# Minibinder design review: cytidine deaminase

The target was cytidine deaminase from Eubacteriales.

Target sequence: MDEKKLIEMAMDVRKNSYSPYSKFSVGAALLTDSGKVYTGVNVENVSFGATNCAERTAVFKAVSEGELKIKAVAVCGDSESITLPCGICRQVILEFGDKDTKIICANKKGDYKVFTLEELLPYAFTKF

Starting binder: GERRRKAYEYLDKAVKQLEHMREHPELWQGEMDVLYFAMMVAQVIMLFKRFGVDITEAYRRLRRAVEEAYAEDPRGRAQILAALRRAAQ

Predicted complex (target, then binder):
């Protein structure tokens, strides 16, 4: 599974975003170590604390099916600039990944940059 | 002891994350990460309390780091500092 294919899946699923409050749709596609792919979209809530990001939606789907190891996550927002995950999502991804997990951040056209989790969250909290 | 050392490791990481956001704002969402940093600072204080470690230094270092990282965002700064204050009570 290459980076462009994962981005395509994130772009495709983004159409199903529930984002009536921000009008900013986000799609995500997560690749597990076993080779399975899970997608997610942002699901907003009028109480913003209850809003769930696309990346976490994909992670929770994977974990709910017993996939506990994340190899890569692609995220695509409805923006001209690339979409980066927020800090919450970085920490959630790290729980099931590691410092070398790939974070593929795309714009709405599929242009992208690849980061490692270490680059985005170099001082992350670790398991104890 | 070991609990105190681990608590301070968490404190150091939290301060460095705030410093990283200050130094590399293009790698963060700024205002959109206000919730993340609010939860983070509260978590560190609660960890200190759970481990029986005096929170005075942790509170001071976290407050300073938040004030510096959110110097140009008074609303975000206030929200994070409120979470820090509540955790310390």
């Amino acid at each position: 599974m290459d980076e462009k294919k994962l981005i395509e899946m994130a772009m495709d699923v983004r159409k199903n975003s529930y984002s009536p409050y921000s009008k900013f749709s986000v799609g995500a596609a997560l690749l597990t170590d076993s080779g399975k792919v899970y997608t997610g979209v942002n699901v907003e809530n009028v109480s913003f604390g209850a809003t769930n990001c696309a990346e976490r939606t994909a992670v929770f789907k994977a974990v709910s099916e017993g996939e506990l190891k994340i190899k890569a996550v692609a995220v695509c927002g409805d923006s001209e600039s690339i979409t980066l995950p927020c800090g919450i999502c970085r920490q959630v991804i790290l729980e099931f990944g590691d410092k070398d997990t790939k974070i593929i951040c795309a714009n709405k056209k599929g242009d992208y940059k690849v980061f490692t989790l270490e680059e985005l969250l170099p001082y992350a909290f670790t398991k104890f | 002891g070991e609990r105190r050392r681990k608590a301070y490791e968490y404190l150091d990481k939290a301060v460095k994350q705030l410093e990283h956001m200050r130094e590399h704002p293009e790698l963060w969402q700024g205002e959109m990460d206000v919730l993340y940093f609010a939860m983070m600072v509260a978590q560190v204080i609660m960890l200190f309390k759970r481990f029986g470690v005096d929170i005075t230094e942790a509170y001071r270092r976290l407050r300073r780091a938040v004030e510096e990282a959110y110097a140009e965002d008074p609303r975000g700064r206030a929200q994070i500092l409120a979470a820090l204050r509540r955790a310390a009570q």

Every structure and binding outcome here came from prediction, not measurement.

## The face against target residues 121–128

The first candidate, Lys13→Gly + Gln29→Pro + Tyr36→Phe, was expected to bind about as well as the starting design, which remained the reference. Gly13 gave up a hydrogen bond to target Thr126, and Pro29 exchanged one to the target's Leu84 backbone for packing. Phe36 still lay against target Gly87 and Ile88 and also reached Leu121, perhaps offsetting those losses.

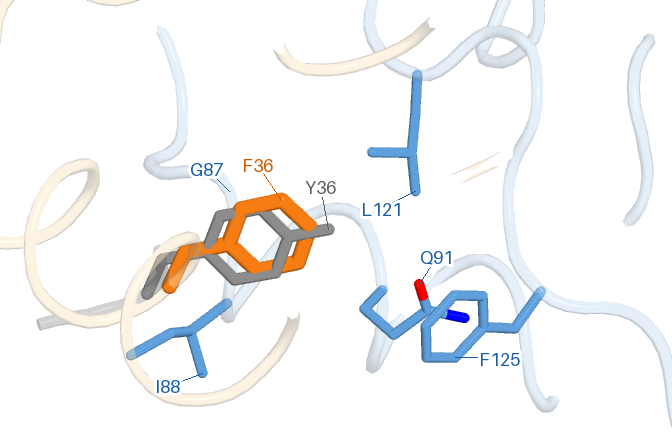
Tyr36→Phe, with the old side chain gray, the new one orange, and target Gly87, Ile88, Gln91, Leu121 and Phe125 blue. These views use one predicted model apiece and draw its polar contacts as dashes; the text counts only contacts that most of the models share.

Met40→Tyr was expected to help greatly, and this candidate became the reference. Methionine had simply rested against target Phe125. Tyrosine kept that contact, added target Ala124, and hydrogen-bonded to the backbone of target Tyr123 and Phe125. A ring tipped with a hydroxyl probably suited this loop, which offered a hydrophobic surface beside accessible backbone groups.

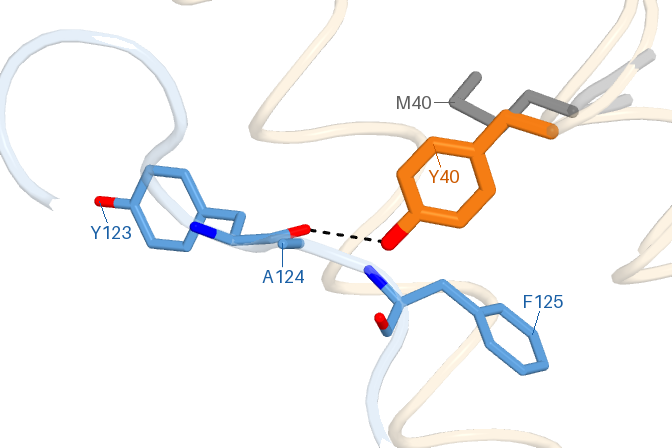
Met40→Tyr beside target Tyr123, Ala124 and Phe125.

Asp33→Glu + Tyr40→Thr was expected to be a much weaker binder. Glu33 retained a hydrogen bond to the target's Gly87 backbone and gained a salt bridge with target Arg90. The short Thr40 still touched target Phe125 but lost tyrosine's backbone bonds, a plausible cause, although the replacements were not separated.

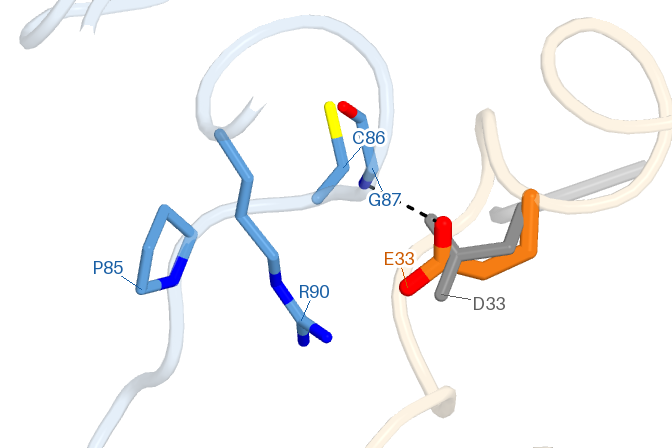
Asp33→Glu with target Pro85, Cys86, Gly87 and Arg90.

Together, Ala7→Leu + Gln29→Ile + Tyr40→Leu were expected to hurt. Binder position 7 made no lasting contact either way. Ile29 lost the hydrogen bond to target Leu84, and Leu40 those to target Tyr123 and Phe125, so hydrophobic side chains had displaced polar links in separate places.

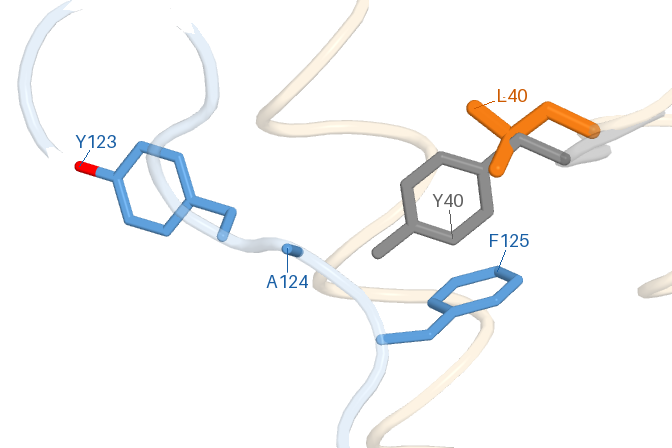
Tyr40→Leu against target Tyr123, Ala124 and Phe125.

## The edges of the interface

His24→Arg was expected to make little difference and was not kept. Neither side chain at this binder loop position engaged the target steadily.

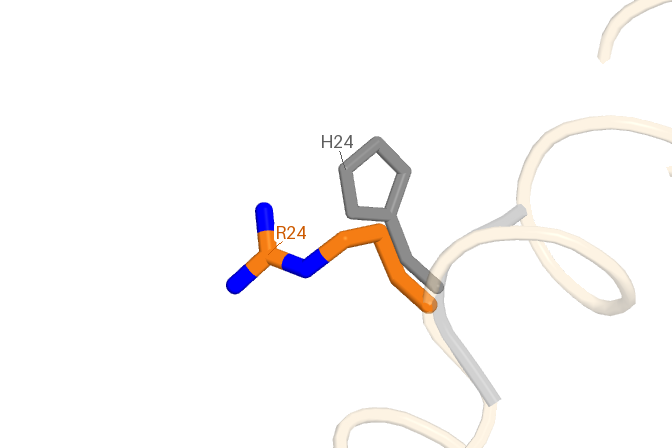
His24→Arg, with no target residue near enough to draw.

A weaker binder was expected from Glu26→Lys + Met39→Ala. Position 26 only grazed target Leu84 with either charge, while Ala39 lost methionine's faint contact with target Ile88. Elsewhere, the hydrogen bond from binder Lys13 to target Thr126 disappeared. These changes did not single out either replacement.

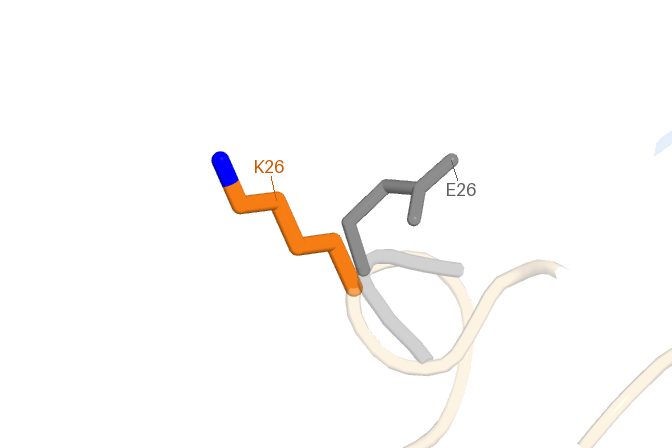
Glu26→Lys, with no target residue within drawing range.

Arg50→Val was expected to leave binding about unchanged, and the reference stood. Neither residue held a steady target contact, consistent with a tolerant position.

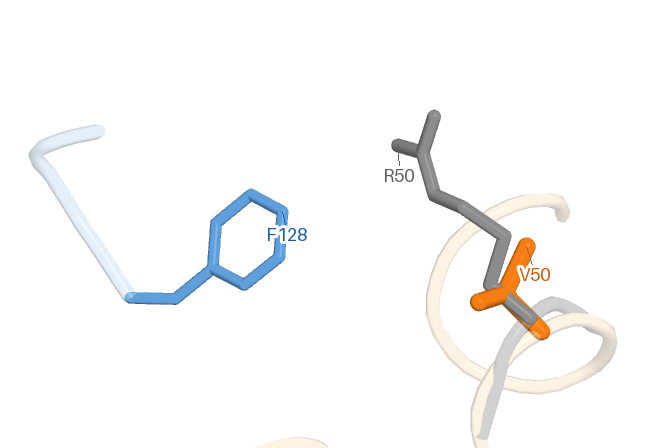
Arg50→Val near target Phe128.

Lys16→Tyr was expected to hurt badly. The ring kept lysine's contact with target Tyr123 and added Pro122, but binder Tyr40 lost its hydrogen bonds to the target backbone. Extra bulk may have shifted how this target loop sat against the binder, buying local packing at the cost of more valuable bonds.

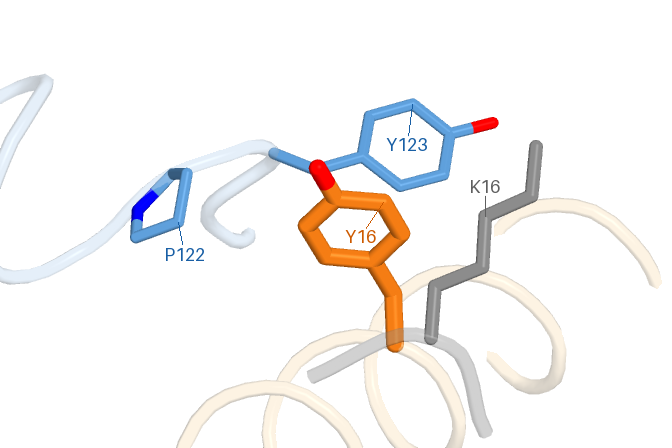
Lys16→Tyr beside target Pro122 and Tyr123.

Met32→Gly + Ile55→Pro was expected to be a stronger binder and became the reference, with Tyr40 retained. Gly32 lost methionine's packing against target Phe48, and binder position 55 had no steady contact before or after. The contacts did not explain the gain; an effect on the binder's backbone shape was possible.

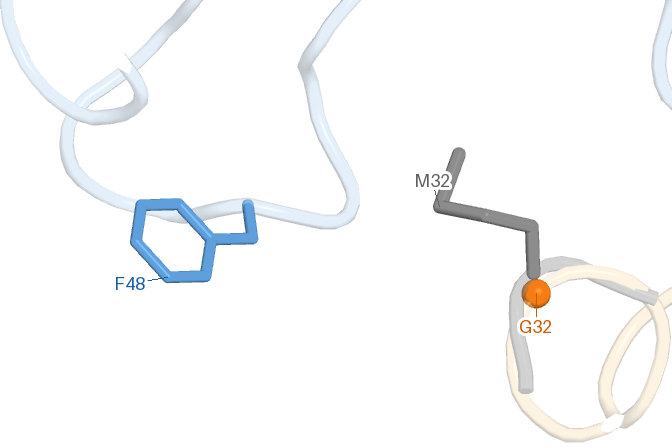
Met32→Gly with target Phe48.

## The target's loops and the Gly87–Ile88 patch

Tyr40→Leu, now on its own, was expected to hurt. Leucine maintained packing against target Phe125, but its side chain could not hydrogen-bond to the backbone of target Tyr123 and Phe125. Binder Lys13 also lost its bond to target Thr126. The isolated replacement suggested that hydrophobic contact supplied only part of tyrosine's value.

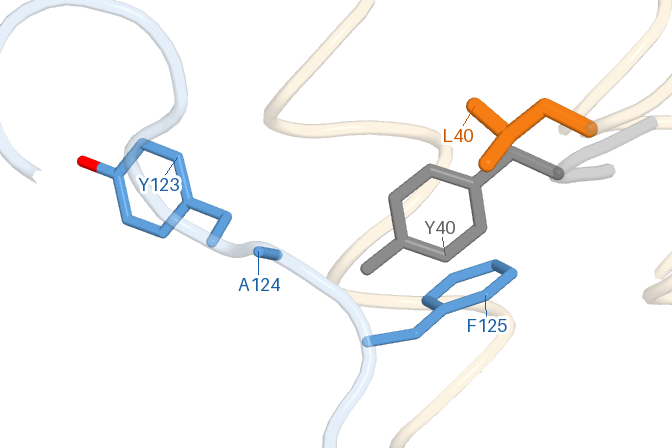
Tyr40→Leu beside target Tyr123, Ala124 and Phe125.

The combination Tyr10→Pro + His24→Arg + Gln29→Asn was expected to help and was carried forward as the reference. Pro10 kept contact with target Phe125 while surrendering tyrosine's interactions with target Thr126, Lys127 and Phe128. Arg24 remained unengaged. The shorter Asn29 hydrogen-bonded to the backbone of target Pro85 as well as Leu84. That fit may have contributed, but no single replacement could be credited.

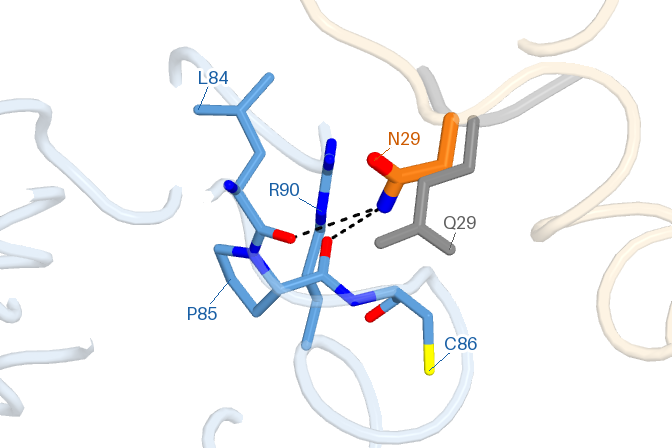
Gln29→Asn among target Leu84, Pro85, Cys86 and Arg90.

Much weaker binding was expected with Glu26→Ser + Tyr36→Trp + Tyr40→Phe. Ser26 stayed marginal, and the larger Trp36 added contact with target Gln91. Phe40, lacking the hydroxyl, lost the bonds to the target backbone, while binder Asn29 lost its bond to target Pro85. The result fitted a role for that hydroxyl, though crowding by tryptophan could also have mattered.

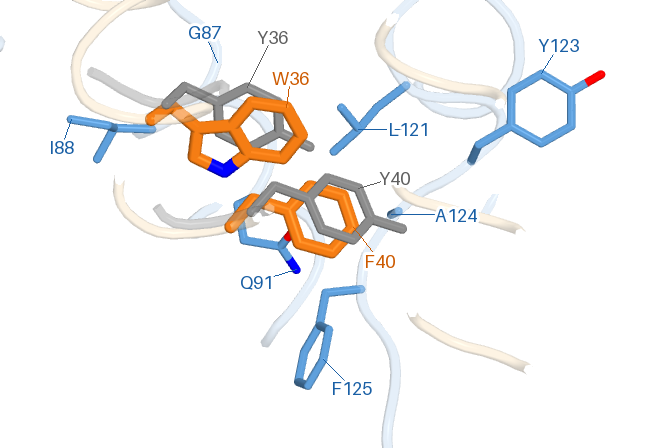
Tyr36→Trp + Tyr40→Phe with target residues including Ile88, Gln91, Tyr123 and Phe125.

Leu27→Phe + Leu35→Arg + Tyr36→Asn was expected to hurt severely. In the reference, Leu27 touched target Phe115 and bonded through its backbone to target Arg90, while Leu35 and Tyr36 covered target Ile88. The candidate could not be placed reliably on the target, leaving its contacts unknown. Polar side chains may have suited the hydrophobic Ile88 surface poorly.

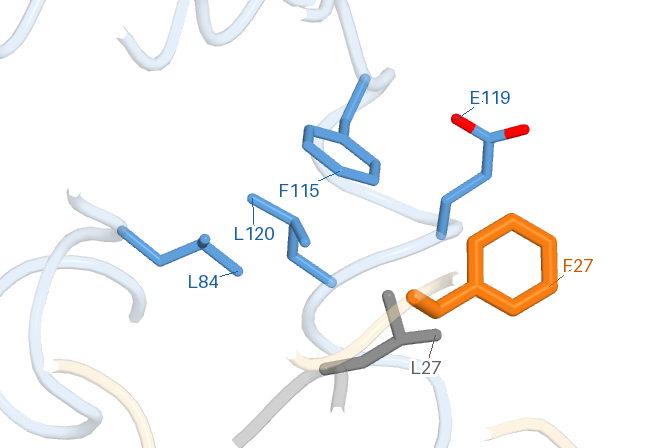
Leu27→Phe with target Leu84, Phe115, Glu119 and Leu120.

Pro10→Val + Asp33→Ser was expected to give a far weaker binder. Valine met target Phe125 as proline had, but Ser33 lost aspartate's hydrogen bond to the target's Gly87 backbone. Carboxylates suit the exposed backbone amides at the start of a helix, making this loss a likely, though unisolated, cause.

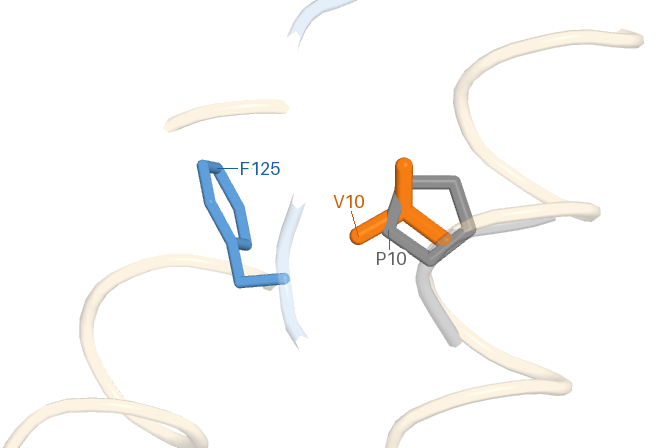
Pro10→Val next to target Phe125.

For Glu26→Arg + Gln43→Glu, the expectation was much weaker binding. Position 26 still only brushed target Leu84, while Glu43 largely withdrew from target Phe125, where glutamine had packed. A negative charge beside that ring may have been costly, but the charge reversal at position 26 could not be excluded.

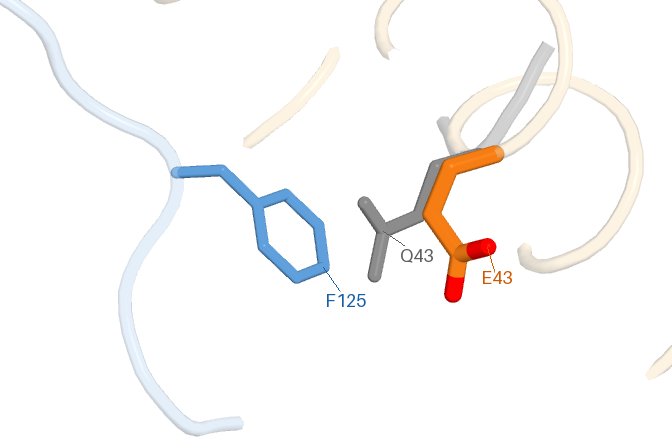
Gln43→Glu beside target Phe125.

Lys13→His + Tyr40→Ala was expected to hurt greatly. His13 stayed against target Tyr123 without the bond to Thr126. Ala40 retained only contact with target Phe125, losing the backbone bonds as every other substitute for Tyr40 had.

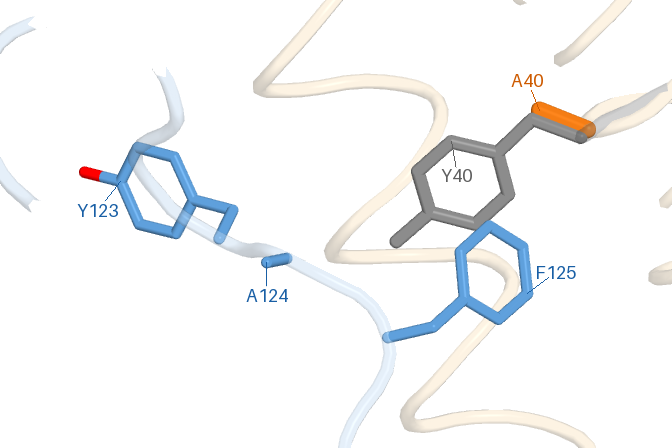
Tyr40→Ala with target Tyr123, Ala124 and Phe125.

The single replacement Tyr36→Met was expected to weaken binding sharply. Methionine reached target Gly87 and Leu121 but no longer Ile88. Nearby, binder Tyr40 gained a hydrogen bond to target Gln91 while losing its bond to Tyr123 and its packing against Ala124. The ring at position 36 therefore seemed to cover the target helix and help position Tyr40.

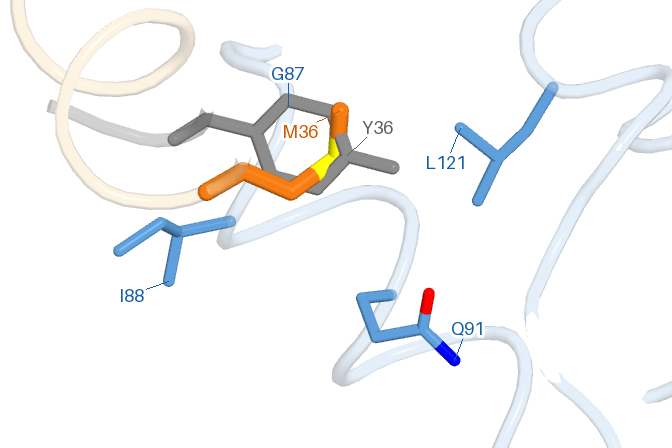
Tyr36→Met against target Gly87, Ile88, Gln91 and Leu121.

## The target's C-terminal tail

Lys13→Asn + Phe51→Met was expected neither to help nor to hurt appreciably, and was not adopted. Asn13 kept packing against target Tyr123 but lost the bond to Thr126, and Met51 let go of target Phe128. These contacts near the target's end appeared dispensable.

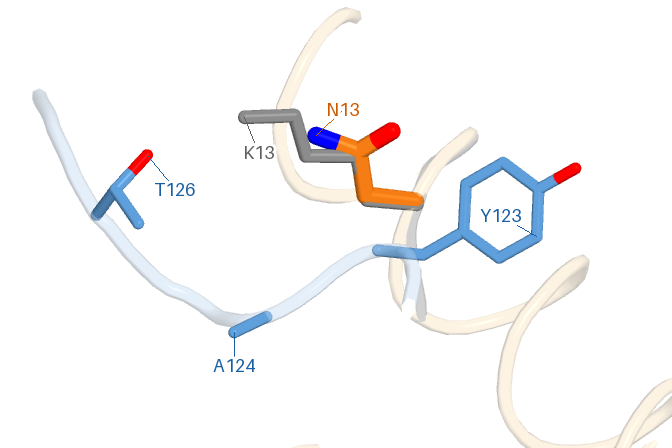
Lys13→Asn near target Tyr123, Ala124 and Thr126.

Lys13→Arg + Asn29→Gly + Arg75→Glu was expected to be a weaker binder. Arg13 bonded to the target's Ala124 backbone instead of Thr126, and binder position 75 remained out of contact. Gly29 lost the bonds to target Leu84 and Pro85, and neighbouring Trp28 left target Leu121. A looser binder loop was one possible explanation.

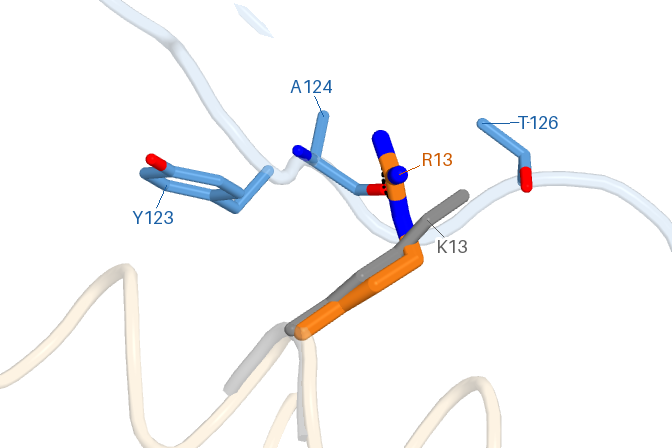
Lys13→Arg near target Tyr123, Ala124 and Thr126.

## The whole interface

The best design carried Tyr10→Pro + His24→Arg + Gln29→Asn + Met32→Gly + Met40→Tyr + Ile55→Pro. It was expected to be a much stronger binder than the start, and its interface was modelled with confidence.

Final binder: GERRRKAYEPLDKAVKQLEHMRERPELWNGEGDVLYFAMYVAQVIMLFKRFGVDPTEAYRRLRRAVEEAYAEDPRGRAQILAALRRAAQ

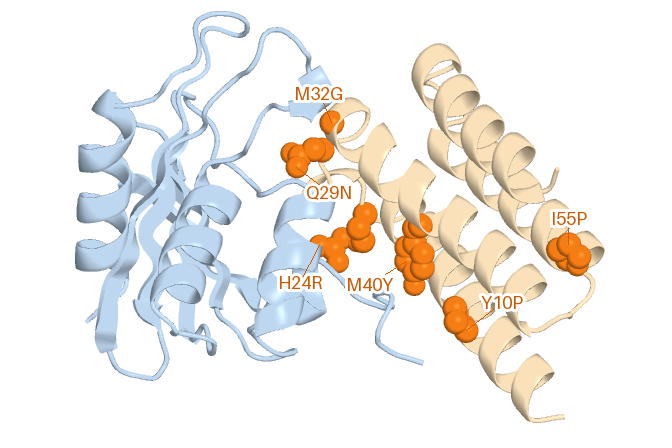
The final complex, with the target pale blue, the binder pale orange, and side chains differing from the start as orange spheres.

The predictions favored hydrogen bonds to the target's backbone, surrounded by hydrophobic packing. The clearest preference was tyrosine at binder position 40, facing target Tyr123 to Phe125. Position 36 favored an aromatic ring over target Gly87, Ile88 and Leu121, with phenylalanine apparently tolerated. Less certainly, because the evidence came from combined replacements, they favored asparagine at 29, aspartate at 33, leucines at 27 and 35, and neutral glutamine at 43.

Binder positions 24 and 50 tolerated change, and contacts with target Thr126 and Phe128 seemed optional. The predictions argued against replacing Tyr40, putting methionine at 36 or tyrosine at 16, and accepting any added contact that cost Tyr40 its hold on the target backbone.